# Designing a minibinder against a subtilase-type protease inhibitor

The target is a subtilase-type protease inhibitor from Kutzneria.

Target sequence: MLRQLWVASLVLLSAVTVDQQGGVALRADEPQVGSELQLTKVAGAGDTVKRLERVLLCDPVGGDHPYGDAACHDLSVASSDFDHLPGDPNGVCATGSRHYDPVTVSATGIWEGTPITFEKTYDNPCKLRLHTGPVFEF

Starting binder: DEETELELDLPDDVENKAYTVKYYIDGDYPYATLPKDGKTYYVDLDSSDLDKDDDYIIEYFKEELIEVLKEQ

In silico complex, binder last:
Amino acid sequence: MLRQLWVASLVLLSAVTVDQQGGVALRADEPQVGSELQLTKVAGAGDTVKRLERVLLCDPVGGDHPYGDAACHDLSVASSDFDHLPGDPNGVCATGSRHYDPVTVSATGIWEGTPITFEKTYDNPCKLRLHTGPVFEF
Amino acid sequence: DEETELELDLPDDVENKAYTVKYYIDGDYPYATLPKDGKTYYVDLDSSDLDKDDDYIIEYFKEELIEVLKEQ
């Protein structure tokens, strides 16, 4: 039962989109999104946990990311290497912002046709900002 | 996303001049910034305080930014 639903659902969903003269029409002038990422940020612990989610589209820039242009730029500079983003090299954490207050971020999706999976926990929101710049500023 | 100017109540050991500070509290993750000595100082809200009201958050940022101004 489950295996049949698996195969049938995936195949049928792909095929159903053609009933409107190519419902997913592939026009030569239609913009192609080069990259699409689901970004998440989970902050807090215990009773105060906050989960934030954004979609980032690049080339052209889109989605619901508040700093999409800057995020796409930094990812391009780093060639989607989330561990070597430009970040904010001129940033400094105020003393009161240096304590352990963990925040976990993730990225999944496609960057220029290549699948991406990234997840990392930073010691606090300030360190996250210094290492990742605008990419997880949401 | 919006940057808003803060007015600081400066103590005697901080130079009495205008300081440009910014804060963002419209999102789910508030923070404040202060340019100082060619760097950008960041003040982040504790995750345990994310449910606090705007007045609490703004007063916290003011207090922390004044401490940044006192640092050598």

All structures here are predicted, and every verdict on binding is computed from them rather than measured.

## 1. S48E

Binder Ser48 sits in a loop and only grazes the target's Thr48. What does a longer, negatively charged side chain do here?

Result: Predicted binding is essentially unchanged. Glu48 also just brushes Thr48, probably too peripheral a contact to matter. The starting design stays.

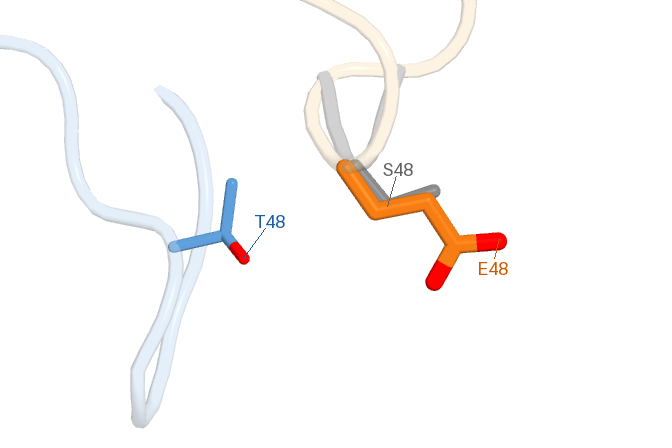
S48E near target Thr48, with the old binder superimposed on the new pose, the old side chain gray, the new one orange and target residues blue. In every panel, a dashed line is a polar contact in that particular model; some don't hold up in repeat predictions, and the text doesn't count them.

## 2. D28E, D44L, S47R and Y60H

Binder Asp28 lies against target Lys50 and Leu52, forming a salt bridge with the lysine. Asp44, on the fourth strand, pairs with target Arg129, Ser47 hydrogen-bonds to target Asp101, and Tyr60 hardly reaches target Gly96. How does this rearrangement of charges fare?

Result: The variant comes out behind in the prediction. Glu28 keeps its salt bridge and Arg47 forms one with Asp101, but Leu44 cannot pair with Arg129. That loss is a plausible cause, though the substitutions are not tested separately.

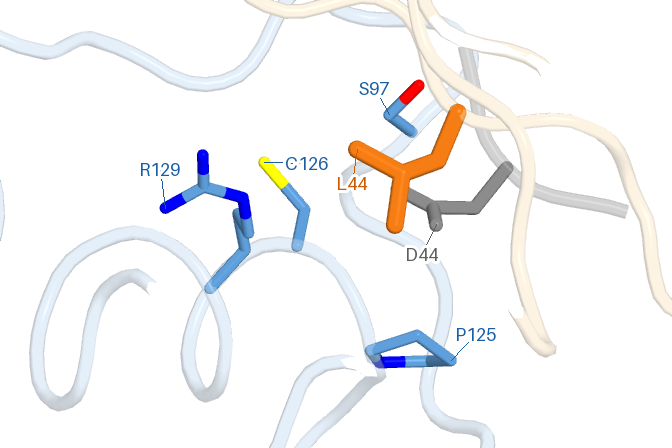
D44L with target Ser97, Pro125, Cys126 and Arg129.

## 3. D28Y, V43L, S47Y and V68I

Binder Asp28 and Ser47 make the polar contacts just described. Val43, on the fourth strand, skims target Ala94 and Ser97, while helix residue Val68 rests on Ala94. What happens when all four grow?

Result: Predicted binding is greatly reduced, and the binder can no longer be placed reliably. Crowding is possible, but no single substitution can be blamed.

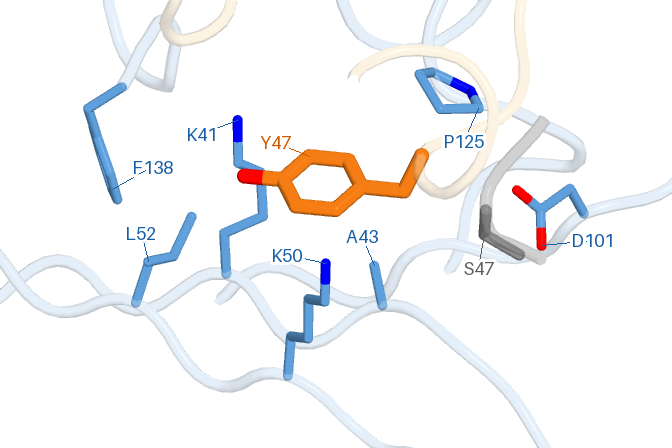
S47Y with target residues including Lys50, Asp101 and Pro125.

## 4. D28L, V43A, F61L and E63K

Binder Asp28 has its salt bridge to target Lys50, and Val43 lightly touches target Ala94 and Ser97. Phe61 and Glu63, in the helix, have no lasting target contact. How does a variant with a nonpolar residue at 28, a smaller one at 43 and these helix changes compare?

Result: Predicted binding is improved, and all four substitutions carry forward in the best design so far. Leu28 gives up the salt bridge but still lies against target Lys50 and Leu52; lysine's long hydrocarbon stem can suit a nonpolar neighbor. Binder Asp44 gains packing and another hydrogen bond with target Ser97, and binder Glu64 now bonds to the backbone of target Gly96. The smaller Ala43 may let the surfaces settle closer, although the credit belongs to the group.

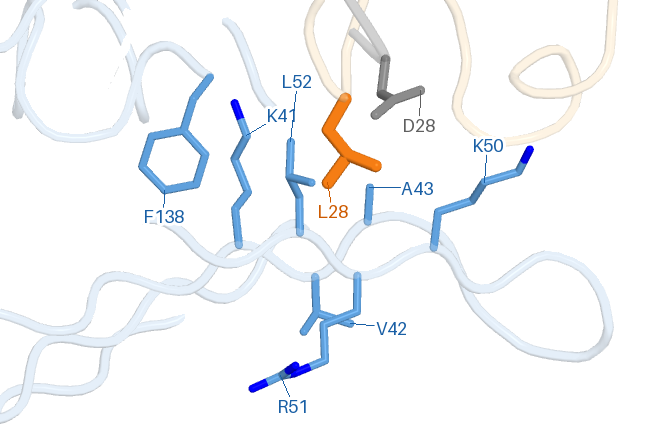
D28L with target residues including Lys50, Leu52 and Phe138.

## 5. A43L

Binder Ala43 makes only glancing contact with target Ala94 and Ser97. What does leucine do in its place?

Result: The variant falls far behind in the prediction, with no dependable bound arrangement. Light contact need not mean spare room: leucine may obstruct the strand's approach or disturb the binder's own packing.

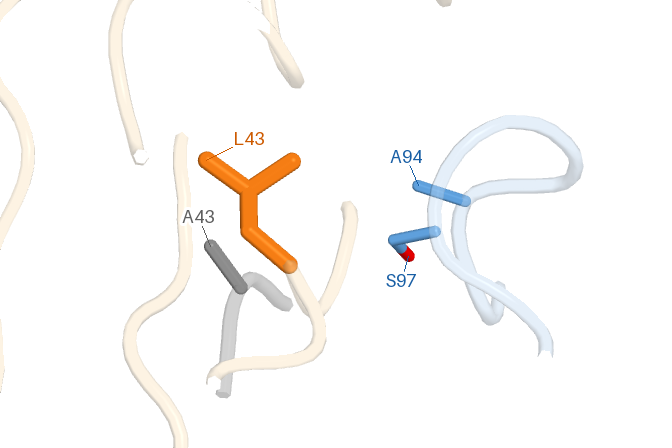
A43L beside target Ala94 and Ser97.

## 6. L28V, Y29R, Y31Q and D46E

Binder Leu28 touches target Lys50 and Leu52. Tyr29 lies against target Ala43 and Pro125 and hydrogen-bonds to Asp101. Tyr31 rests on target Arg129 and Glu137, and Asp46 sits near the like-charged Asp101. How does this more polar surface perform?

Result: Predicted binding is sharply reduced. Arg29 forms a salt bridge with Asp101, Gln31 hydrogen-bonds to Arg129 and Glu137, and Glu46 touches target His99. However, both aromatic rings are gone and Val28 loses Lys50. The new polar contacts, which must compete with water, may not repay the lost packing.

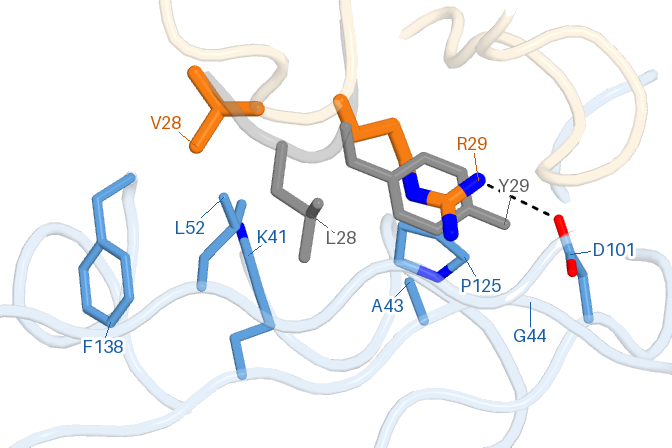
Y29R and L28V with target residues including Leu52, Asp101, Pro125 and Phe138.

## 7. A43I

Binder Ala43 remains at the edge of target Ala94 and Ser97. How does isoleucine, which branches closer to the backbone than leucine, fit here?

Result: Predicted binding is reduced. Ile43 packs against Ala94, but binder Val68 loses that same partner and binder Glu64 loses its bond to target Gly96. The extra bulk seems to hold the helix away, consistent with a preference for a small residue at 43.

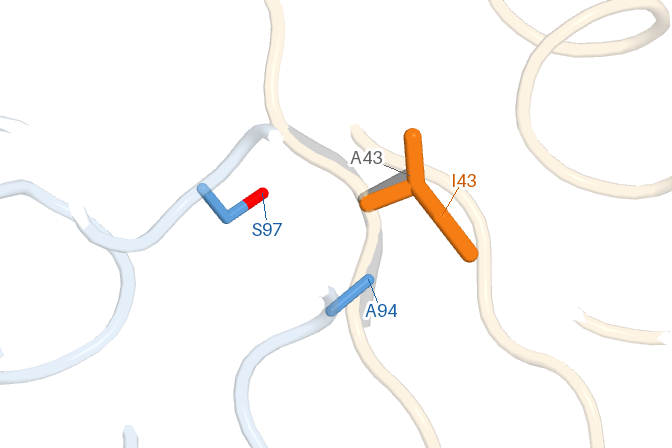
A43I beside target Ala94 and Ser97.

## 8. Y42I

Binder Tyr42 hydrogen-bonds to target Asp88 and packs against Asp88, Gly91, Cys126, Arg129 and Leu130. Its backbone pairs with that of target Val92 and Ala94. What follows when an aliphatic side chain replaces the ring?

Result: This variant comes out behind in the prediction. Ile42 preserves the backbone pairing but loses Asp88 and Leu130, and binder Asp44 gives up some contact with target Ser97. The site probably benefits from tyrosine's reach and hydroxyl group, both of which isoleucine lacks.

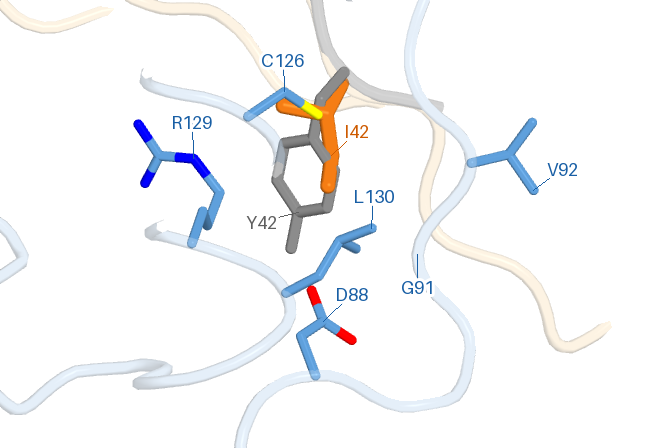
Y42I with target residues including Asp88, Cys126, Arg129 and Leu130.

## 9. Y31L, Y41H, Y42H and E64N

Binder Tyr31 lies on target Arg129 and Glu137, Tyr41 on Val92, and Tyr42 between Asp88 and Leu130. Glu64 bonds to the backbone of target Gly96. What is the effect of shortening all four?

Result: Predicted binding drops steeply, and no trustworthy complex emerges. Removing so much aromatic surface may be responsible, but the individual effects are unknown.

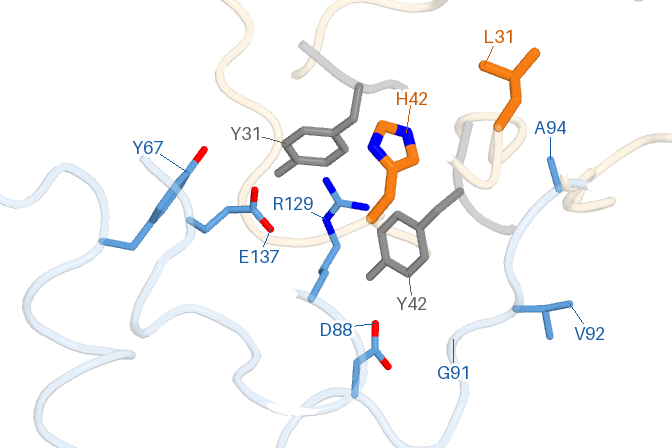
Y42H and Y31L, superimposed on the earlier design's pose, with target residues including Asp88, Arg129 and Glu137.

## 10. D51E

Binder Asp51, in a loop, has no persistent contact with the target. Does an extra methylene group make a difference?

Result: The two designs are about level in the prediction. Glu51 keeps the charge and likewise finds no regular partner, so the substitution is not kept.

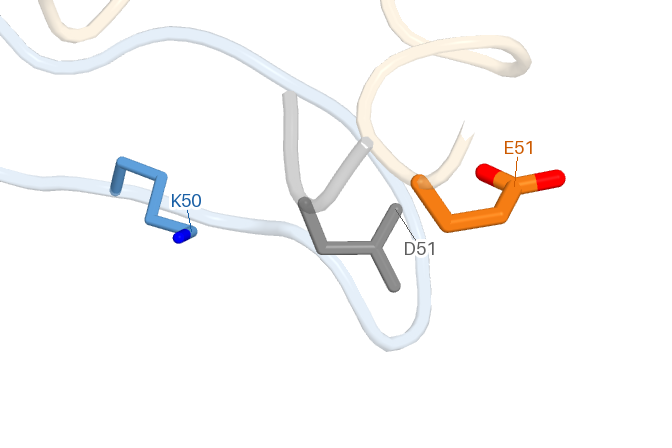
D51E with target Lys50.

## 11. D46E, S47L, E64Y and E71S

Binder Asp46 is close to target Asp101, to which Ser47 hydrogen-bonds. In the helix, Glu64 bonds to target Gly96 and Glu71 to Thr95. How does the design respond when loop and helix change together?

Result: Predicted binding is much reduced, and the binder's position becomes uncertain. Leu47 cannot make a side-chain hydrogen bond, and both helix glutamates are gone, so several polar links may be lost at once.

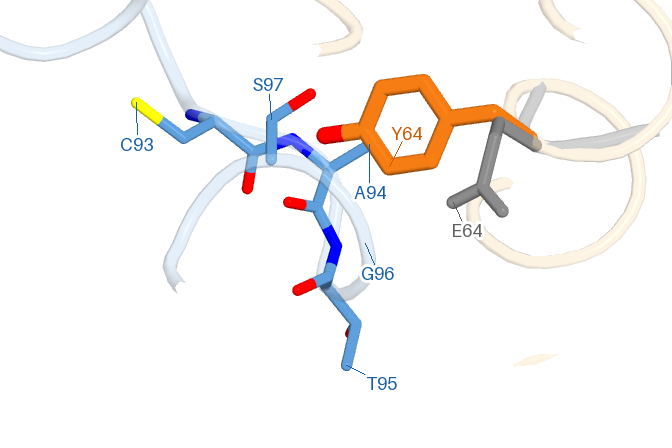
E64Y, superimposed on the earlier design's pose, with target residues including Thr95, Gly96 and Ser97.

## 12. E64F

Binder Glu64 accepts a hydrogen bond from the backbone of target Gly96. What happens with an aromatic ring there?

Result: The prediction puts this variant far behind. Phe64 lies against Gly96 but cannot replace the bond. Binder Glu71 also loses its bond to target Thr95, and binder Asp44 its packing on Ser97. Gly96 begins a short helix, where exposed backbone NH groups typically favor a negatively charged acceptor, which may explain the preference for glutamate.

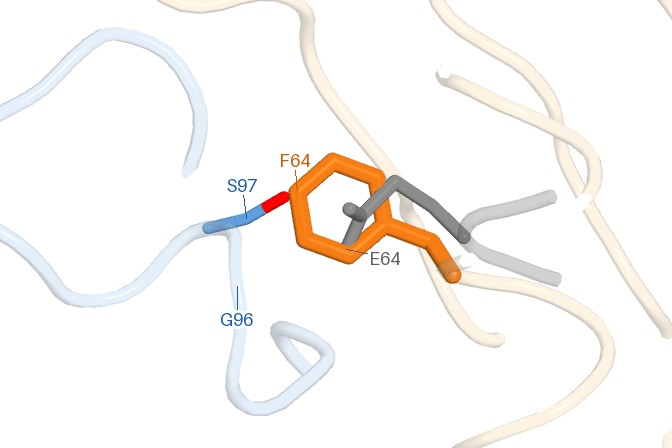
E64F beside target Gly96 and Ser97.

## 13. Y31A, E64V, V68W and E71F

Binder Tyr31 covers target Arg129 and Glu137, while Glu64, Val68 and Glu71 meet target Gly96, Ala94 and Thr95, respectively. How does a hydrophobic helix face, combined with a small residue at 31, fare?

Result: Predicted binding is heavily reduced, with no credible placement of the binder. Losing Glu64 again is one likely factor, though the missing ring at 31 and added bulk at 68 and 71 could also contribute.

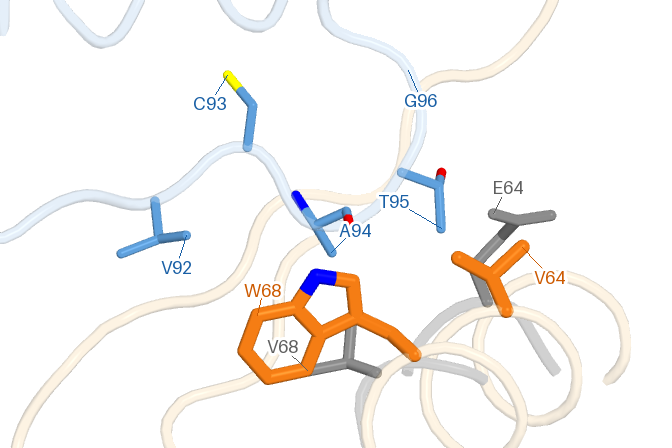
V68W and E64V with target residues including Ala94, Thr95 and Gly96.

## 14. Y29F

Binder Tyr29, in a loop, touches target Ala43 and Pro125 and hydrogen-bonds to Asp101. What does removing only its hydroxyl do?

Result: The variant comes out ahead in the prediction and becomes the best design so far. Phe29 leaves Pro125 and Asp101 and nestles among target Lys41, Ala43, Lys50, Leu52 and Val103. The nonpolar side chains and lysine stems form a patch that probably suits a plain ring, which can be buried without needing a hydrogen-bond partner.

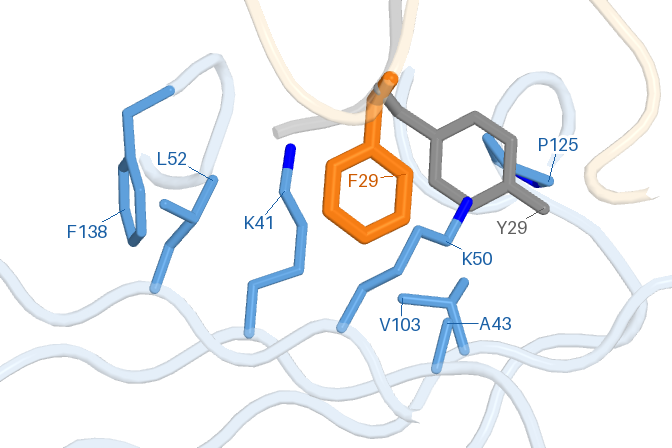
Y29F with target residues including Lys41, Ala43, Lys50, Leu52 and Val103.

## 15. L50V

Binder Leu50, another loop residue, leans on target Lys50. Does a shorter hydrophobic side chain change anything?

Result: Predicted binding is about the same. Val50 still reaches the lysine, suggesting that either size serves. Leu50 stays.

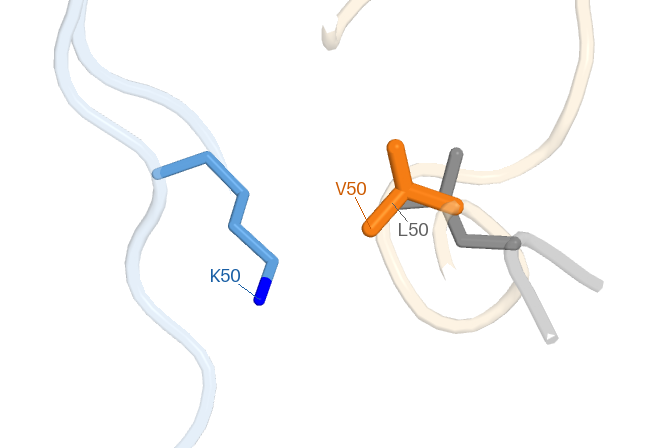
L50V beside target Lys50.

## 16. L28E, F29Y, T33Y and A43I

Binder Leu28 packs against target Lys50 and Leu52, with a backbone hydrogen bond to Lys50, and Phe29 fills the neighboring patch. Binder Thr33 has no regular target contact, and binder Ala43 grazes target Ala94 and Ser97. What comes of a more polar loop and larger strand residues?

Result: Predicted binding is reduced by a wide margin. Glu28 touches only target Phe138. Tyr29 bonds to the backbone of target Ala43 but misses Lys50 and Val103, and binder Asp44 loses some contact with target Ser97. Tyr29 and Ile43 each compare unfavorably in single substitutions, so both probably contribute. The variant is set aside.

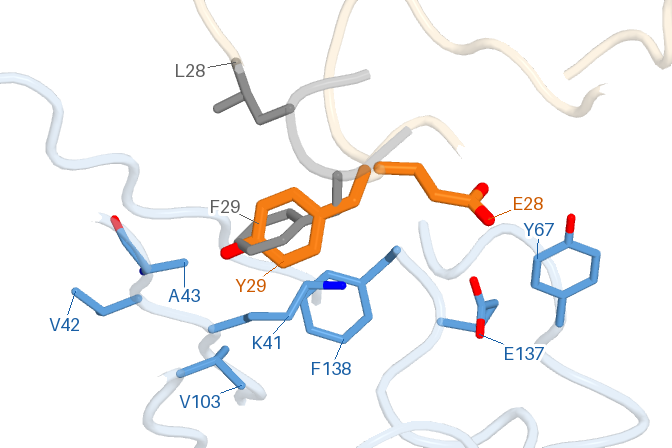
F29Y and L28E with target residues including Lys41, Ala43, Val103 and Phe138.

## What the target wants from a binder

The best design overall is variant 14, which carries D28L, Y29F, V43A, F61L and E63K and comes out far ahead of the starting binder in the prediction.

Final sequence: DEETELELDLPDDVENKAYTVKYYIDGLFPYATLPKDGKTYYADLDSSDLDKDDDYIIEYLKKELIEVLKEQ

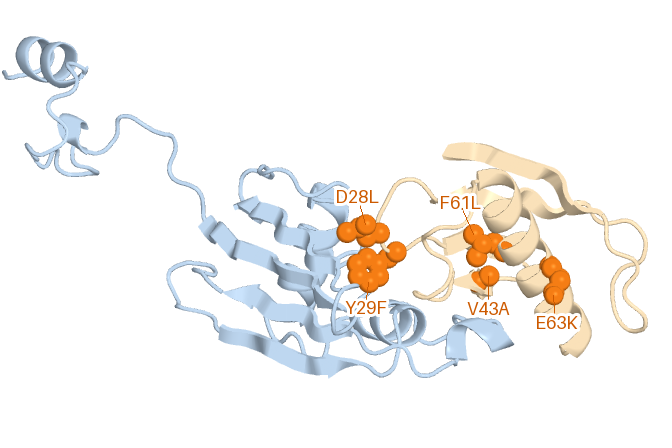
The whole final complex, with the target pale blue, the binder pale orange and side chains that differ from the start as orange spheres.

The predictions favor a binder strand that pairs, through residues 40 and 42, with the backbone of target Val92 and Ala94. Along it, Tyr42 supplies a long ring with a hydroxyl for target Asp88, position 43 is best kept small, and Asp44 engages target Ser97 and Arg129.

They also favor phenylalanine at binder position 29, in the patch around target Leu52 and Val103, and an acceptor such as Glu64 facing the backbone of target Gly96. Binder Leu28, Tyr31, Tyr41, Ser47, Val68 and Glu71 add supporting contacts, though none is tested alone. Binder positions 48, 50 and 51 tolerate the substitutions tried.

The changes to avoid, according to the predictions, are bulk at 43, a hydroxyl on the ring at 29, a shorter aliphatic residue at 42 and a nonpolar side chain at 64.